# Fitting a nanobody to a Vibrionaceae phage tail protein

This site on a phage tail protein from Vibrionaceae posed a problem of mixed chemistry. Aromatic and aliphatic side chains lay among acidic ones, so a binder had to cover a greasy surface without burying the neighboring charges unpaired. All structures and binding effects described here were predicted by a model, and none is an experimental result.

Target sequence: MEIFEIKLGNSIGPVKLGMTETEVNNVIGAPDCIYGHRHHFLDGLMVDFDNEGRVEFIEAAASELFSTTLLGFDVHRTLATNVLERIQLEGNYDHSDPELGYSYVFKELQLSFWRPTLPDLEEGERLYFQSVAIAAEGYFE

Starting nanobody: EVQLVESGGGLVQTGDSLRLSCAASGSTSRIHAMAWFRQAPGKQRELVARVDDAGSTYYADFAKVRFTISRDTAKQTVYLQMSSLRPEDTAVYYCAVRRGMDSYWGQGTQVTVSS

A model of the two together, with the target as the first chain:
Amino acid sequence: MEIFEIKLGNSIGPVKLGMTETEVNNVIGAPDCIYGHRHHFLDGLMVDFDNEGRVEFIEAAASELFSTTLLGFDVHRTLATNVLERIQLEGNYDHSDPELGYSYVFKELQLSFWRPTLPDLEEGERLYFQSVAIAAEGYFE
Amino acid sequence: EVQLVESGGGLVQTGDSLRLSCAASGSTSRIHAMAWFRQAPGKQRELVARVDDAGSTYYADFAKVRFTISRDTAKQTVYLQMSSLRPEDTAVYYCAVRRGMDSYWGQGTQVTVSS
């Protein structure tokens, strides 16, 4: 299983913010499918390109083909509460996000997490995030 | 900004069907997902269903059998087909759009299911 480390503000695994499509394809192969400006790889890695053809957004979902790590822990196999505790030492999430609970956006870190359910005592697998994303500075311009 | 316009709510009876729709306009590039949430009186807002740009869907347990989410990417419109409605489905239904790291919400549409 490949290990894709998140380097905040920079990359997830071999894919770096600012890469061209050709550069991305050289490091991880051809996309499985393309929807608009979003290319899908490896059953869970999604890459958005800006209008100049450069990577502006990288999202990693839970995958059987790779694991995704940040600060030495697997973001999809570590309890979401523990992930948040660790990341909050580095920055704060947006408390005004209308999807808060399902989504946690750390704008100053250009980092976000998402899950499809809120946790309760009966749903062990639903205590984990399903995706993590990083974005280029100025992405929301 | 993304503007969301919901429609299709109303008063129906147990066992009826309804189709909700929500059109997104404005800055609709980079819409990664569209979703429906609902909030019943005295309850927390909860995700009903979500569809991403690849067409992959997620449904809450209560919705898996009775509801279908779909998306028309050309119209940037999301639909929720609700079947076999029950009084417990009474809620305000909200359309939501994830655009990158931002989330946008409609004003909601009331669905009321009488016994």
């Amino acid at each position: 299983m490949e290990i894709f480390e998140i380097k905040l503000g920079n990359s997830i695994g071999p894919v770096k913010l600012g890469m061209t499509e050709t550069e991305v394809n050289n490091v991880i192969g051809a996309p499985d499918c393309i929807y608009g400006h979003r290319h899908h790889f490896l059953d869970g890695l999604m890459v958005d390109f800006d209008n100049e053809g450069r990577v502006e957004f990288i999202e990693a979902a839970a995958s059987e083909l790779f694991s995704t790590t940040l600060l030495g822990f697997d973001v999809h196999r570590t309890l979401a509460t523990n992930v948040l505790e660790r990341i909050q030492l580095e920055g704060n999430y947006d408390h005004s996000d209308p999807e808060l609970g399902y989504s946690y956006v750390f704008k100053e870190l250009q980092l976000s997490f998402w899950r499809p359910t809120l946790p309760d005592l009966e749903e062990g697998e639903r205590l984990y995030f399903q995706s993590v994303a990083i974005a280029a500075e100025g992405y929301f311009e | 900004e993304v503007q969301l316009v919901e429609s299709g709510g109303g008063l129906v009876q147990t066992g009826d069907s309804l189709r909700l729709s929500c059109a997104a306009s404005g800055s609709t590039s980079r819409i990664h997902a569209m979703a429906w949430f609902r909030q019943a009186p005295g309850k927390q807002r909860e995700l009903v269903a979500r569809v991403d740009d690849a067409g992959s869907t997620y449904y809450a347990d209560f919705a898996k059998v009775r509801f279908t989410i779909s998306r028309d990417t050309a119209k940037q419109t999301v639909y929720l087909q609700m079947s076999s409605l029950r009084p417990e489905d009474t809620a305000v239904y909200y359309c939501a759009v994830r655009r990158g790291m931002d989330s946008y919400w409609g004003q909601g549409t009331q669905v009321t299911v009488s016994s």

Residues are numbered sequentially along each chain, without an antibody numbering scheme. At the start, Met101 in the binder's CDR3 loop lay against a largely hydrophobic target patch that included Phe57, Leu111, Ile134 and Phe140. Binder Arg30 in CDR1 paired with target Glu56, and binder Arg98 in CDR3 with target Asp97 and Glu99. Each round mutated the best design so far, called the reference, beginning with this nanobody.

## Round 1: R30N+R98W+D102Y+S103R

R30N+R98W+D102Y+S103R ranked far lower than the reference, and the model could not place it reliably. Neither asparagine nor tryptophan could reproduce the binder arginines' salt bridges to target Glu56, Asp97 and Glu99. That was a plausible cause, although four simultaneous mutations left it unproven.

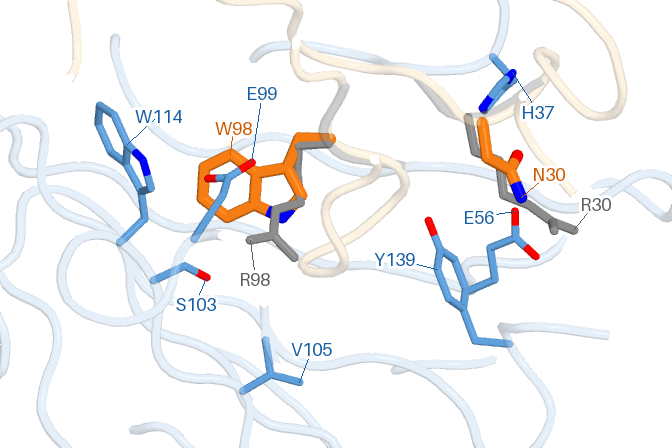
R30N and R98W are laid onto the earlier pose, with old side chains gray, new ones orange and target residues, including Glu56 and Glu99, blue. Here and below, any dashes link polar atoms that lie close in one sampled model; only those that persist from model to model count as bonds in the text.

## Round 2: V97I+S103H

With V97I+S103H, the modelled interaction became far weaker, and no dependable pose emerged. Binder Val97 had made no steady target contact, whereas binder Ser103 had hydrogen-bonded to target Glu99. A histidine ring may have fitted poorly where the small hydroxyl had sat.

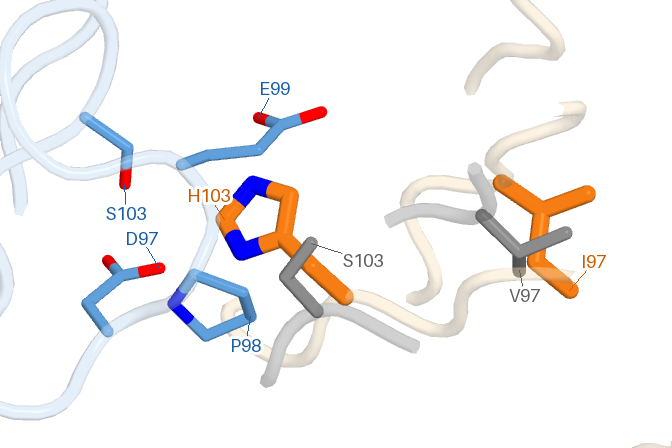
S103H and V97I appear with target Asp97, Pro98 and Glu99.

## Round 3: R30L+R50T+Y58N+A96N

The calculation strongly disfavored R30L+R50T+Y58N+A96N and left its placement uncertain. Leucine removed the charge that had paired with target Glu56. In CDR2, shorter side chains replaced binder Arg50 and Tyr58, possibly uncovering target Trp114 and Pro116.

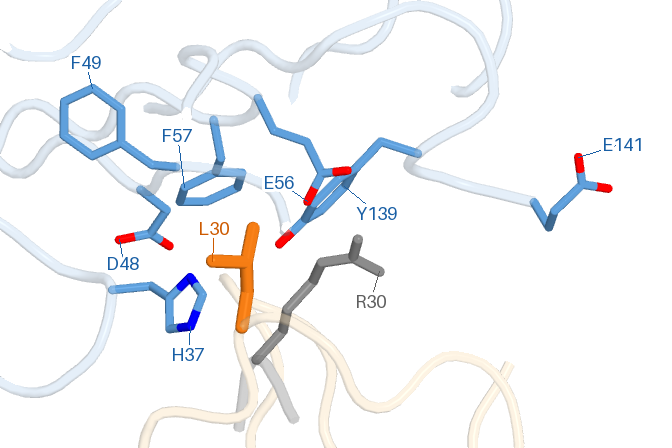
R30L is shown near target Glu56, Phe57 and Tyr139.

## Round 4: S29R+R50T+D53I+S103A

S29R+R50T+D53I+S103A ranked far lower, with no convincing binding geometry. Binder Asp53 had formed a salt bridge with target Arg38 and a hydrogen bond with target His40. Isoleucine could offer neither, and alanine lacked the hydroxyl that had met target Glu99, so lost polar contacts may have contributed.

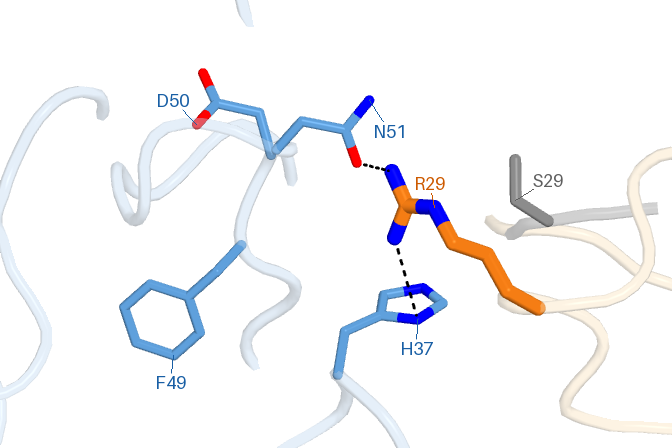
S29R is drawn with target His37, Asp50 and Asn51.

## Round 5: R30P+D53S+Y58D+R99Q

R30P+D53S+Y58D+R99Q made the modelled interaction much weaker. Its pose was unresolved, but the mutations removed the charged partners of target Glu56 and Arg38, along with the ring that had covered target Pro116 and Thr117. Proline may also have constrained CDR1.

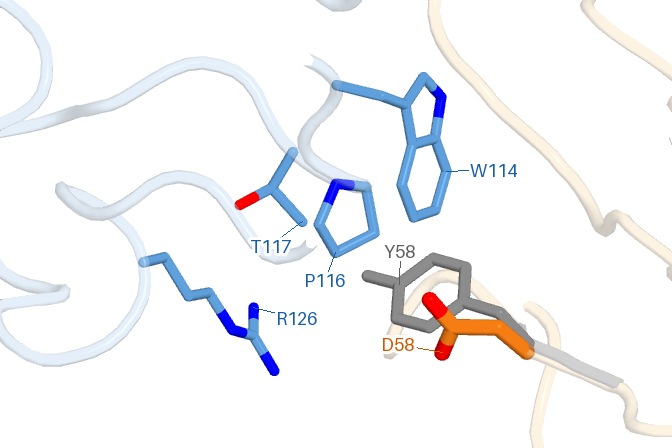
Y58D is overlaid on the earlier pose beside target Trp114, Pro116 and Thr117.

## Round 6: V97M+D102L

V97M+D102L ranked far higher and became the reference. Binder Asp102 had rested on target Phe140, while leucine reached both that ring and target Tyr139. Stripping water from a carboxylate is costly, so a hydrocarbon probably suited this aromatic surface better. Binder Met97 had no steady target contact, but an indirect contribution could not be excluded.

Elsewhere, binder Arg30 gained a hydrogen bond to the backbone of target Phe49, and binder His32 lost its hydrogen bond to target Asp48.

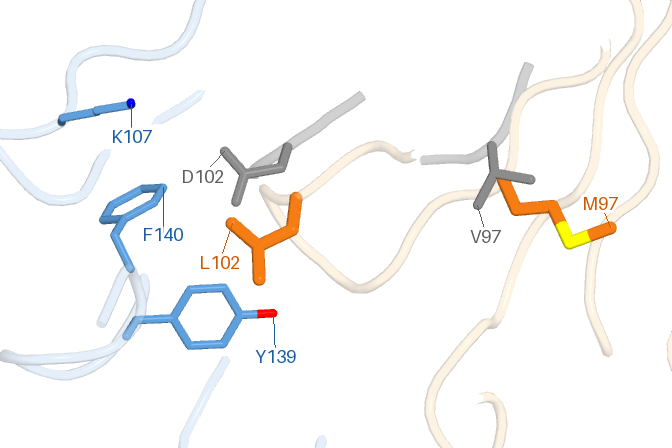
D102L and V97M appear with target Lys107, Tyr139 and Phe140.

## Round 7: D53G+R99Y+G100A+S103D

D53G+R99Y+G100A+S103D was heavily disfavored by the calculation, and the nanobody adopted a different pose. Binder Asp53 had contacted target Tyr35 and His40, whereas glycine made a backbone hydrogen bond with target Pro116. Binder Arg99 had paired with target Glu56, whereas tyrosine met target Gln130. Losing those charged residues may have released the earlier orientation.

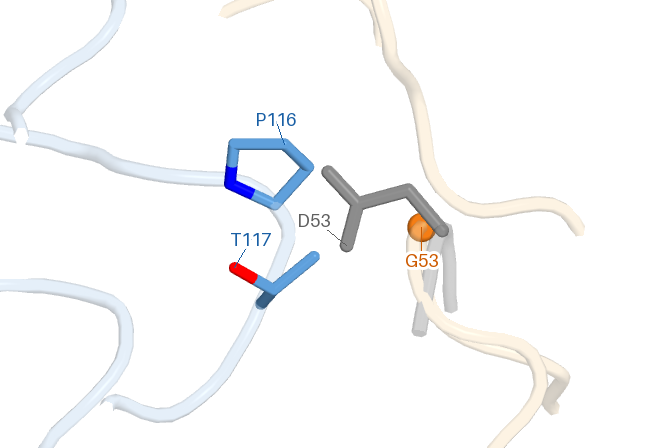
D53G is shown by target Pro116 and Thr117, with the old binder laid onto the new pose.

## Round 8: R50L+A54K+Y58F+L102F

R50L+A54K+Y58F+L102F strengthened the modelled interaction, and all four mutations were carried forward. Binder Ala54 had touched target Tyr35, while the longer lysine also reached target Cys33 and His40. Binder Leu50 still met target Trp114, and binder Phe58 stayed on target Pro116 without tyrosine's hydrogen bond to target Thr117. Binder Phe102 brought a ring against target Tyr139 and Phe140. Better packing was a reasonable explanation, though no single mutation could be credited.

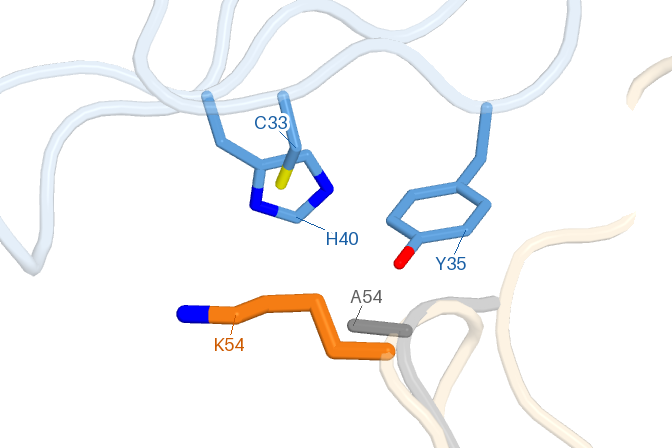
A54K is drawn beside target Cys33, Tyr35 and His40.

## Round 9: S29A+R30Y+F58Y+R98H

S29A+R30Y+F58Y+R98H ranked far below the reference and could not be positioned with confidence. Binder Arg30 had hydrogen-bonded to target His37, Asn51 and the Phe49 backbone while pairing with Glu56, a network that tyrosine was unlikely to sustain. Histidine, usually uncharged, was also a doubtful partner for target Glu99.

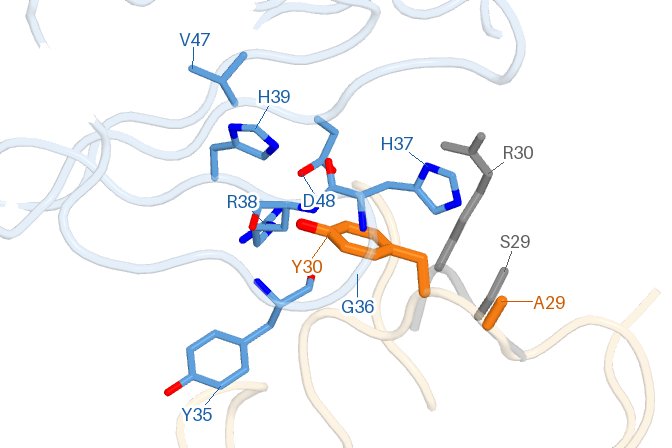
R30Y and S29A are superimposed on the earlier pose near target His37, Arg38 and Asp48.

## Round 10: H32Y+G100V

The calculation strongly disfavored H32Y+G100V. Binder Tyr32 hydrogen-bonded to the target backbone at His37 and Arg38, and valine pressed against target Phe57, Tyr139 and Phe140, where glycine had made little contact. However, binder Met101 lost target Phe57 and Leu111, and binder Arg98 switched from target Glu99 to Glu59. The new contacts apparently came at the expense of more useful ones.

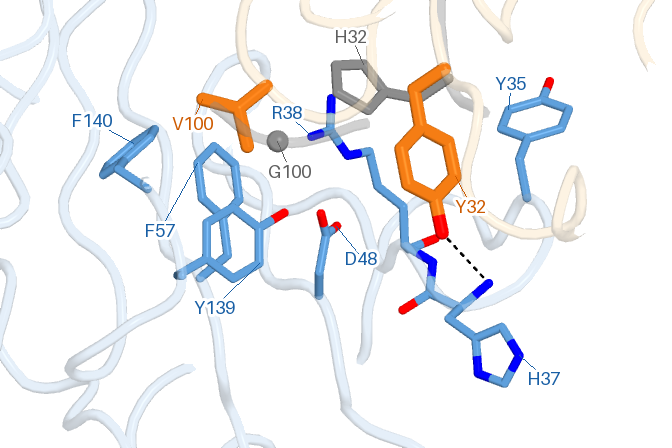
H32Y and G100V appear among target His37, Arg38, Phe57 and Tyr139.

## Round 11: H32E+R98K+R99K+F102M

After H32E+R98K+R99K+F102M, the modelled interaction was far weaker. Binder Glu32 put a negative charge near target Asp48, which suggested repulsion. Binder Lys98 kept the salt bridge to target Glu99, but binder Lys99 lost the one to target Glu56. Although binder Met102 retained phenylalanine's partners, neighboring Met101 lost target Leu111, Ile134 and Ala135.

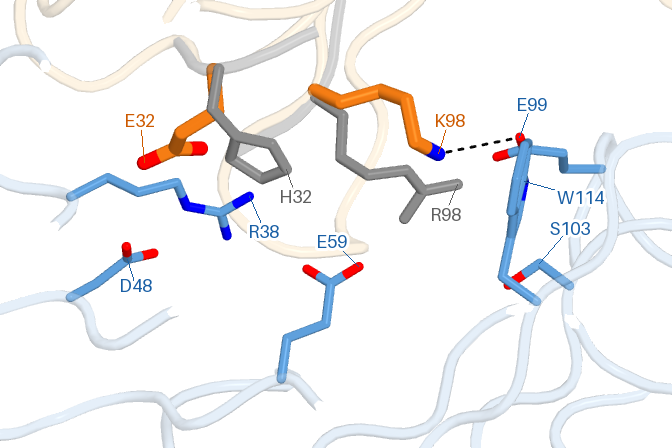
H32E and R98K are shown with target Arg38, Asp48 and Glu99.

## Round 12: K54V+F58Y+F102L+S103G

K54V+F58Y+F102L+S103G ranked much lower. Binder Val54 kept target His40 but no longer reached Cys33 or Tyr35, binder Leu102 lost target Tyr139, and glycine gave up the hydrogen bond to target Glu99. Since binder Tyr58 and Leu102 had both served in an earlier reference, the other two mutations seemed likelier causes of so large a drop.

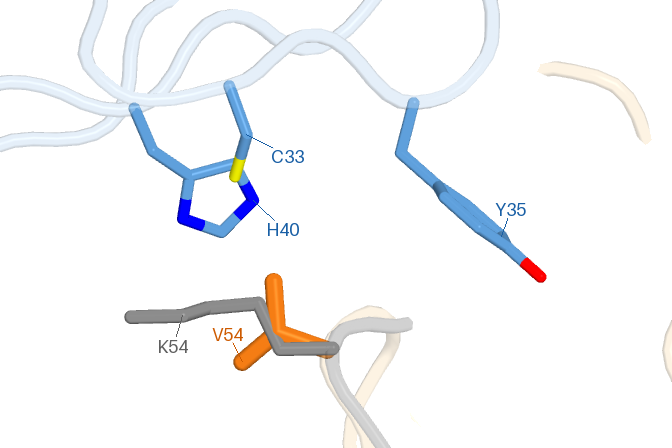
K54V is pictured with target Cys33, Tyr35 and His40.

## Round 13: R30P+F58I+G100M+M101K

R30P+F58I+G100M+M101K was sharply disfavored by the calculation, which found no trustworthy pose. Binder Met101 had nestled among target Phe57, Leu111, Ile134 and their neighbors, where lysine's charge would probably have been costly to bury. Proline also eliminated the side-chain network of binder Arg30.

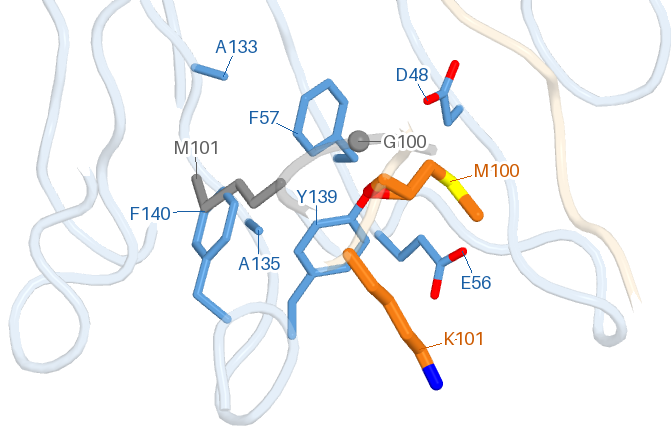
M101K and G100M appear near target Phe57, Ala135, Tyr139 and Phe140.

## Round 14: R30V+H32Y+G100W+M101Y

R30V+H32Y+G100W+M101Y greatly weakened the modelled interaction and shifted the pose. Binder Trp100 now covered target Phe57, Tyr139 and Phe140, while binder Tyr101 lay away from methionine's former site, beside target Asp97, Glu99 and Val105. Binder Val30 made no lasting contact. The adjacent rings may have been too bulky for the original CDR3 fit.

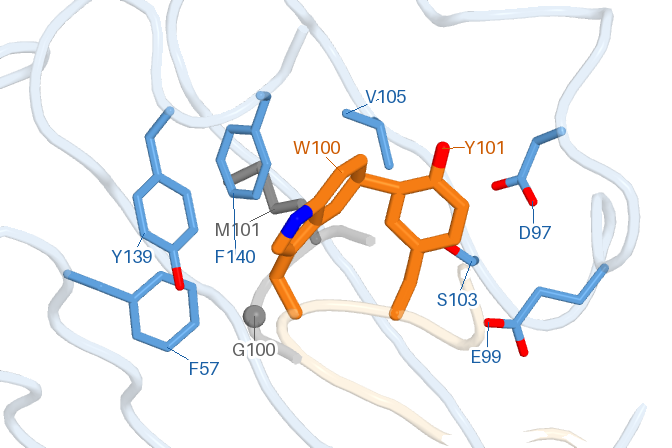
M101Y and G100W are shown with target Phe57, Glu99 and Tyr139, the old binder overlaid on the new pose.

## Round 15: S29G+F58L+G100R+F102V

S29G+F58L+G100R+F102V ranked far lower, and its binding mode remained unclear. Smaller aliphatic groups replaced the binder rings that had lain on target Pro116, Tyr139 and Phe140. Arginine may also have crowded the spot where binder Gly100 had only grazed target Phe57 and Tyr139.

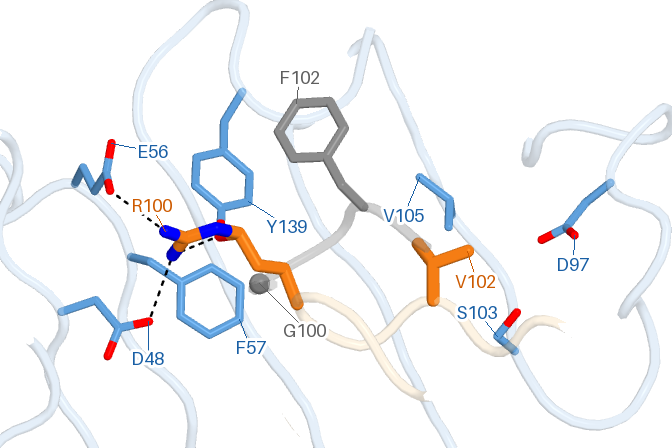
G100R and F102V are drawn with target Glu56, Phe57 and Tyr139.

## Round 16: S29G+L50P+G100W+M101E

The calculation heavily disfavored S29G+L50P+G100W+M101E and gave no reliable complex. Glutamate was probably a poor match for the hydrophobic patch that binder Met101 had occupied. Added bulk next door, and proline replacing the leucine on target Trp114, could also have mattered.

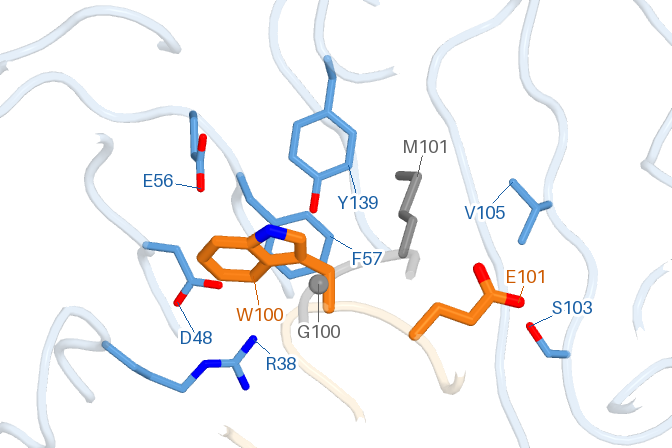
M101E and G100W are laid onto the earlier pose near target Phe57, Val105 and Tyr139.

## Round 17: S29P+R98T

With S29P+R98T, the modelled interaction grew far weaker, and the pose was uncertain. Binder Ser29 had only brushed target His37, whereas binder Arg98 had paired with target Glu99. The missing salt bridge was the simplest explanation, although proline could have distorted CDR1.

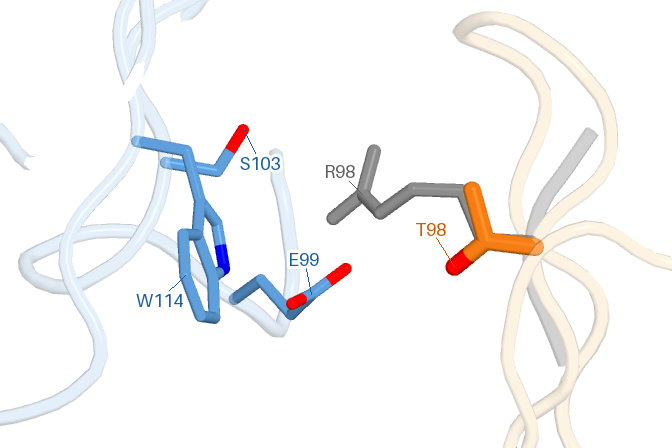
R98T is placed on the earlier pose beside target Glu99, Ser103 and Trp114.

## Round 18: H32R+L50M+F58R+M101I

H32R+L50M+F58R+M101I ranked far lower, without a well-defined pose. Binder His32 had hydrogen-bonded to target Arg38, so arginine there risked charge repulsion. Isoleucine preserved the hydrophobicity of binder Met101, but its shorter, branched shape may have reached less of the patch.

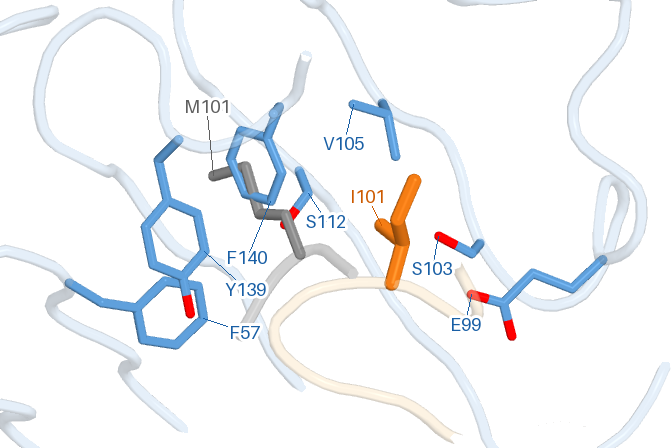
M101I appears with target Phe57, Val105, Ser112 and Phe140.

## The final design

The best design came from round 8. It carried R50L+A54K+Y58F+V97M+D102F relative to the starting nanobody, ranked far higher than it, and had a confidently predicted interface.

Final sequence: EVQLVESGGGLVQTGDSLRLSCAASGSTSRIHAMAWFRQAPGKQRELVALVDDKGSTFYADFAKVRFTISRDTAKQTVYLQMSSLRPEDTAVYYCAMRRGMFSYWGQGTQVTVSS

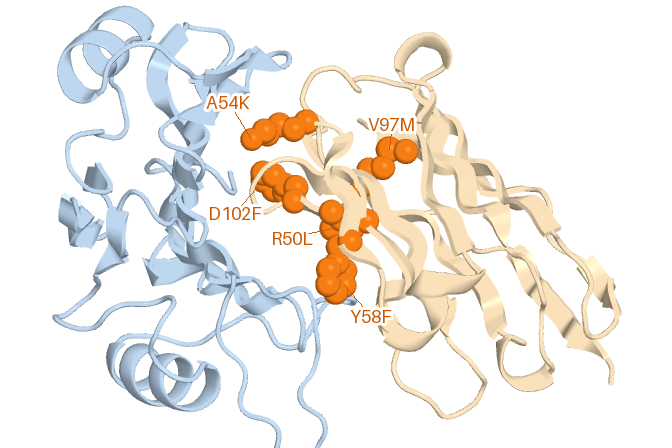
The final complex shows the target in pale blue and the binder in pale orange, with side chains that differ from the start as orange spheres.

## What this target wanted from a binder

The predictions favored a hydrophobic center in CDR3, with flexible Met101 on the target patch around Phe57, Leu111 and Ile134, and leucine or phenylalanine at binder position 102 against target Tyr139 and Phe140. In CDR2, they favored a combination of nonpolar Leu50 on target Trp114, aromatic Phe58 on target Pro116, and long Lys54 across target Cys33, Tyr35 and His40.

Around this packing, the favored designs kept their polar partners. Binder Arg30 and Arg99 paired with target Glu56, while binder Arg98 and the small hydroxyl of binder Ser103 served target Glu99. Binder His32 and Asp53 met target Arg38 and His40, respectively. Framework residues Phe37, Leu47 and Trp105 contacted the target loop around Glu99 and Tyr102 but were never varied.

The predictions disfavored variants that replaced the arginines at binder positions 30, 98 or 99, enlarged Gly100, substituted His32, Asp53 or Ser103, or put a charged, branched or aromatic residue at 101. Every round combined mutations, so these preferences remained inferences about individual positions. Overall, the calculation favored added packing when Met101 stayed seated and the target's acidic residues at the interface, chiefly Glu56 and Glu99, stayed paired.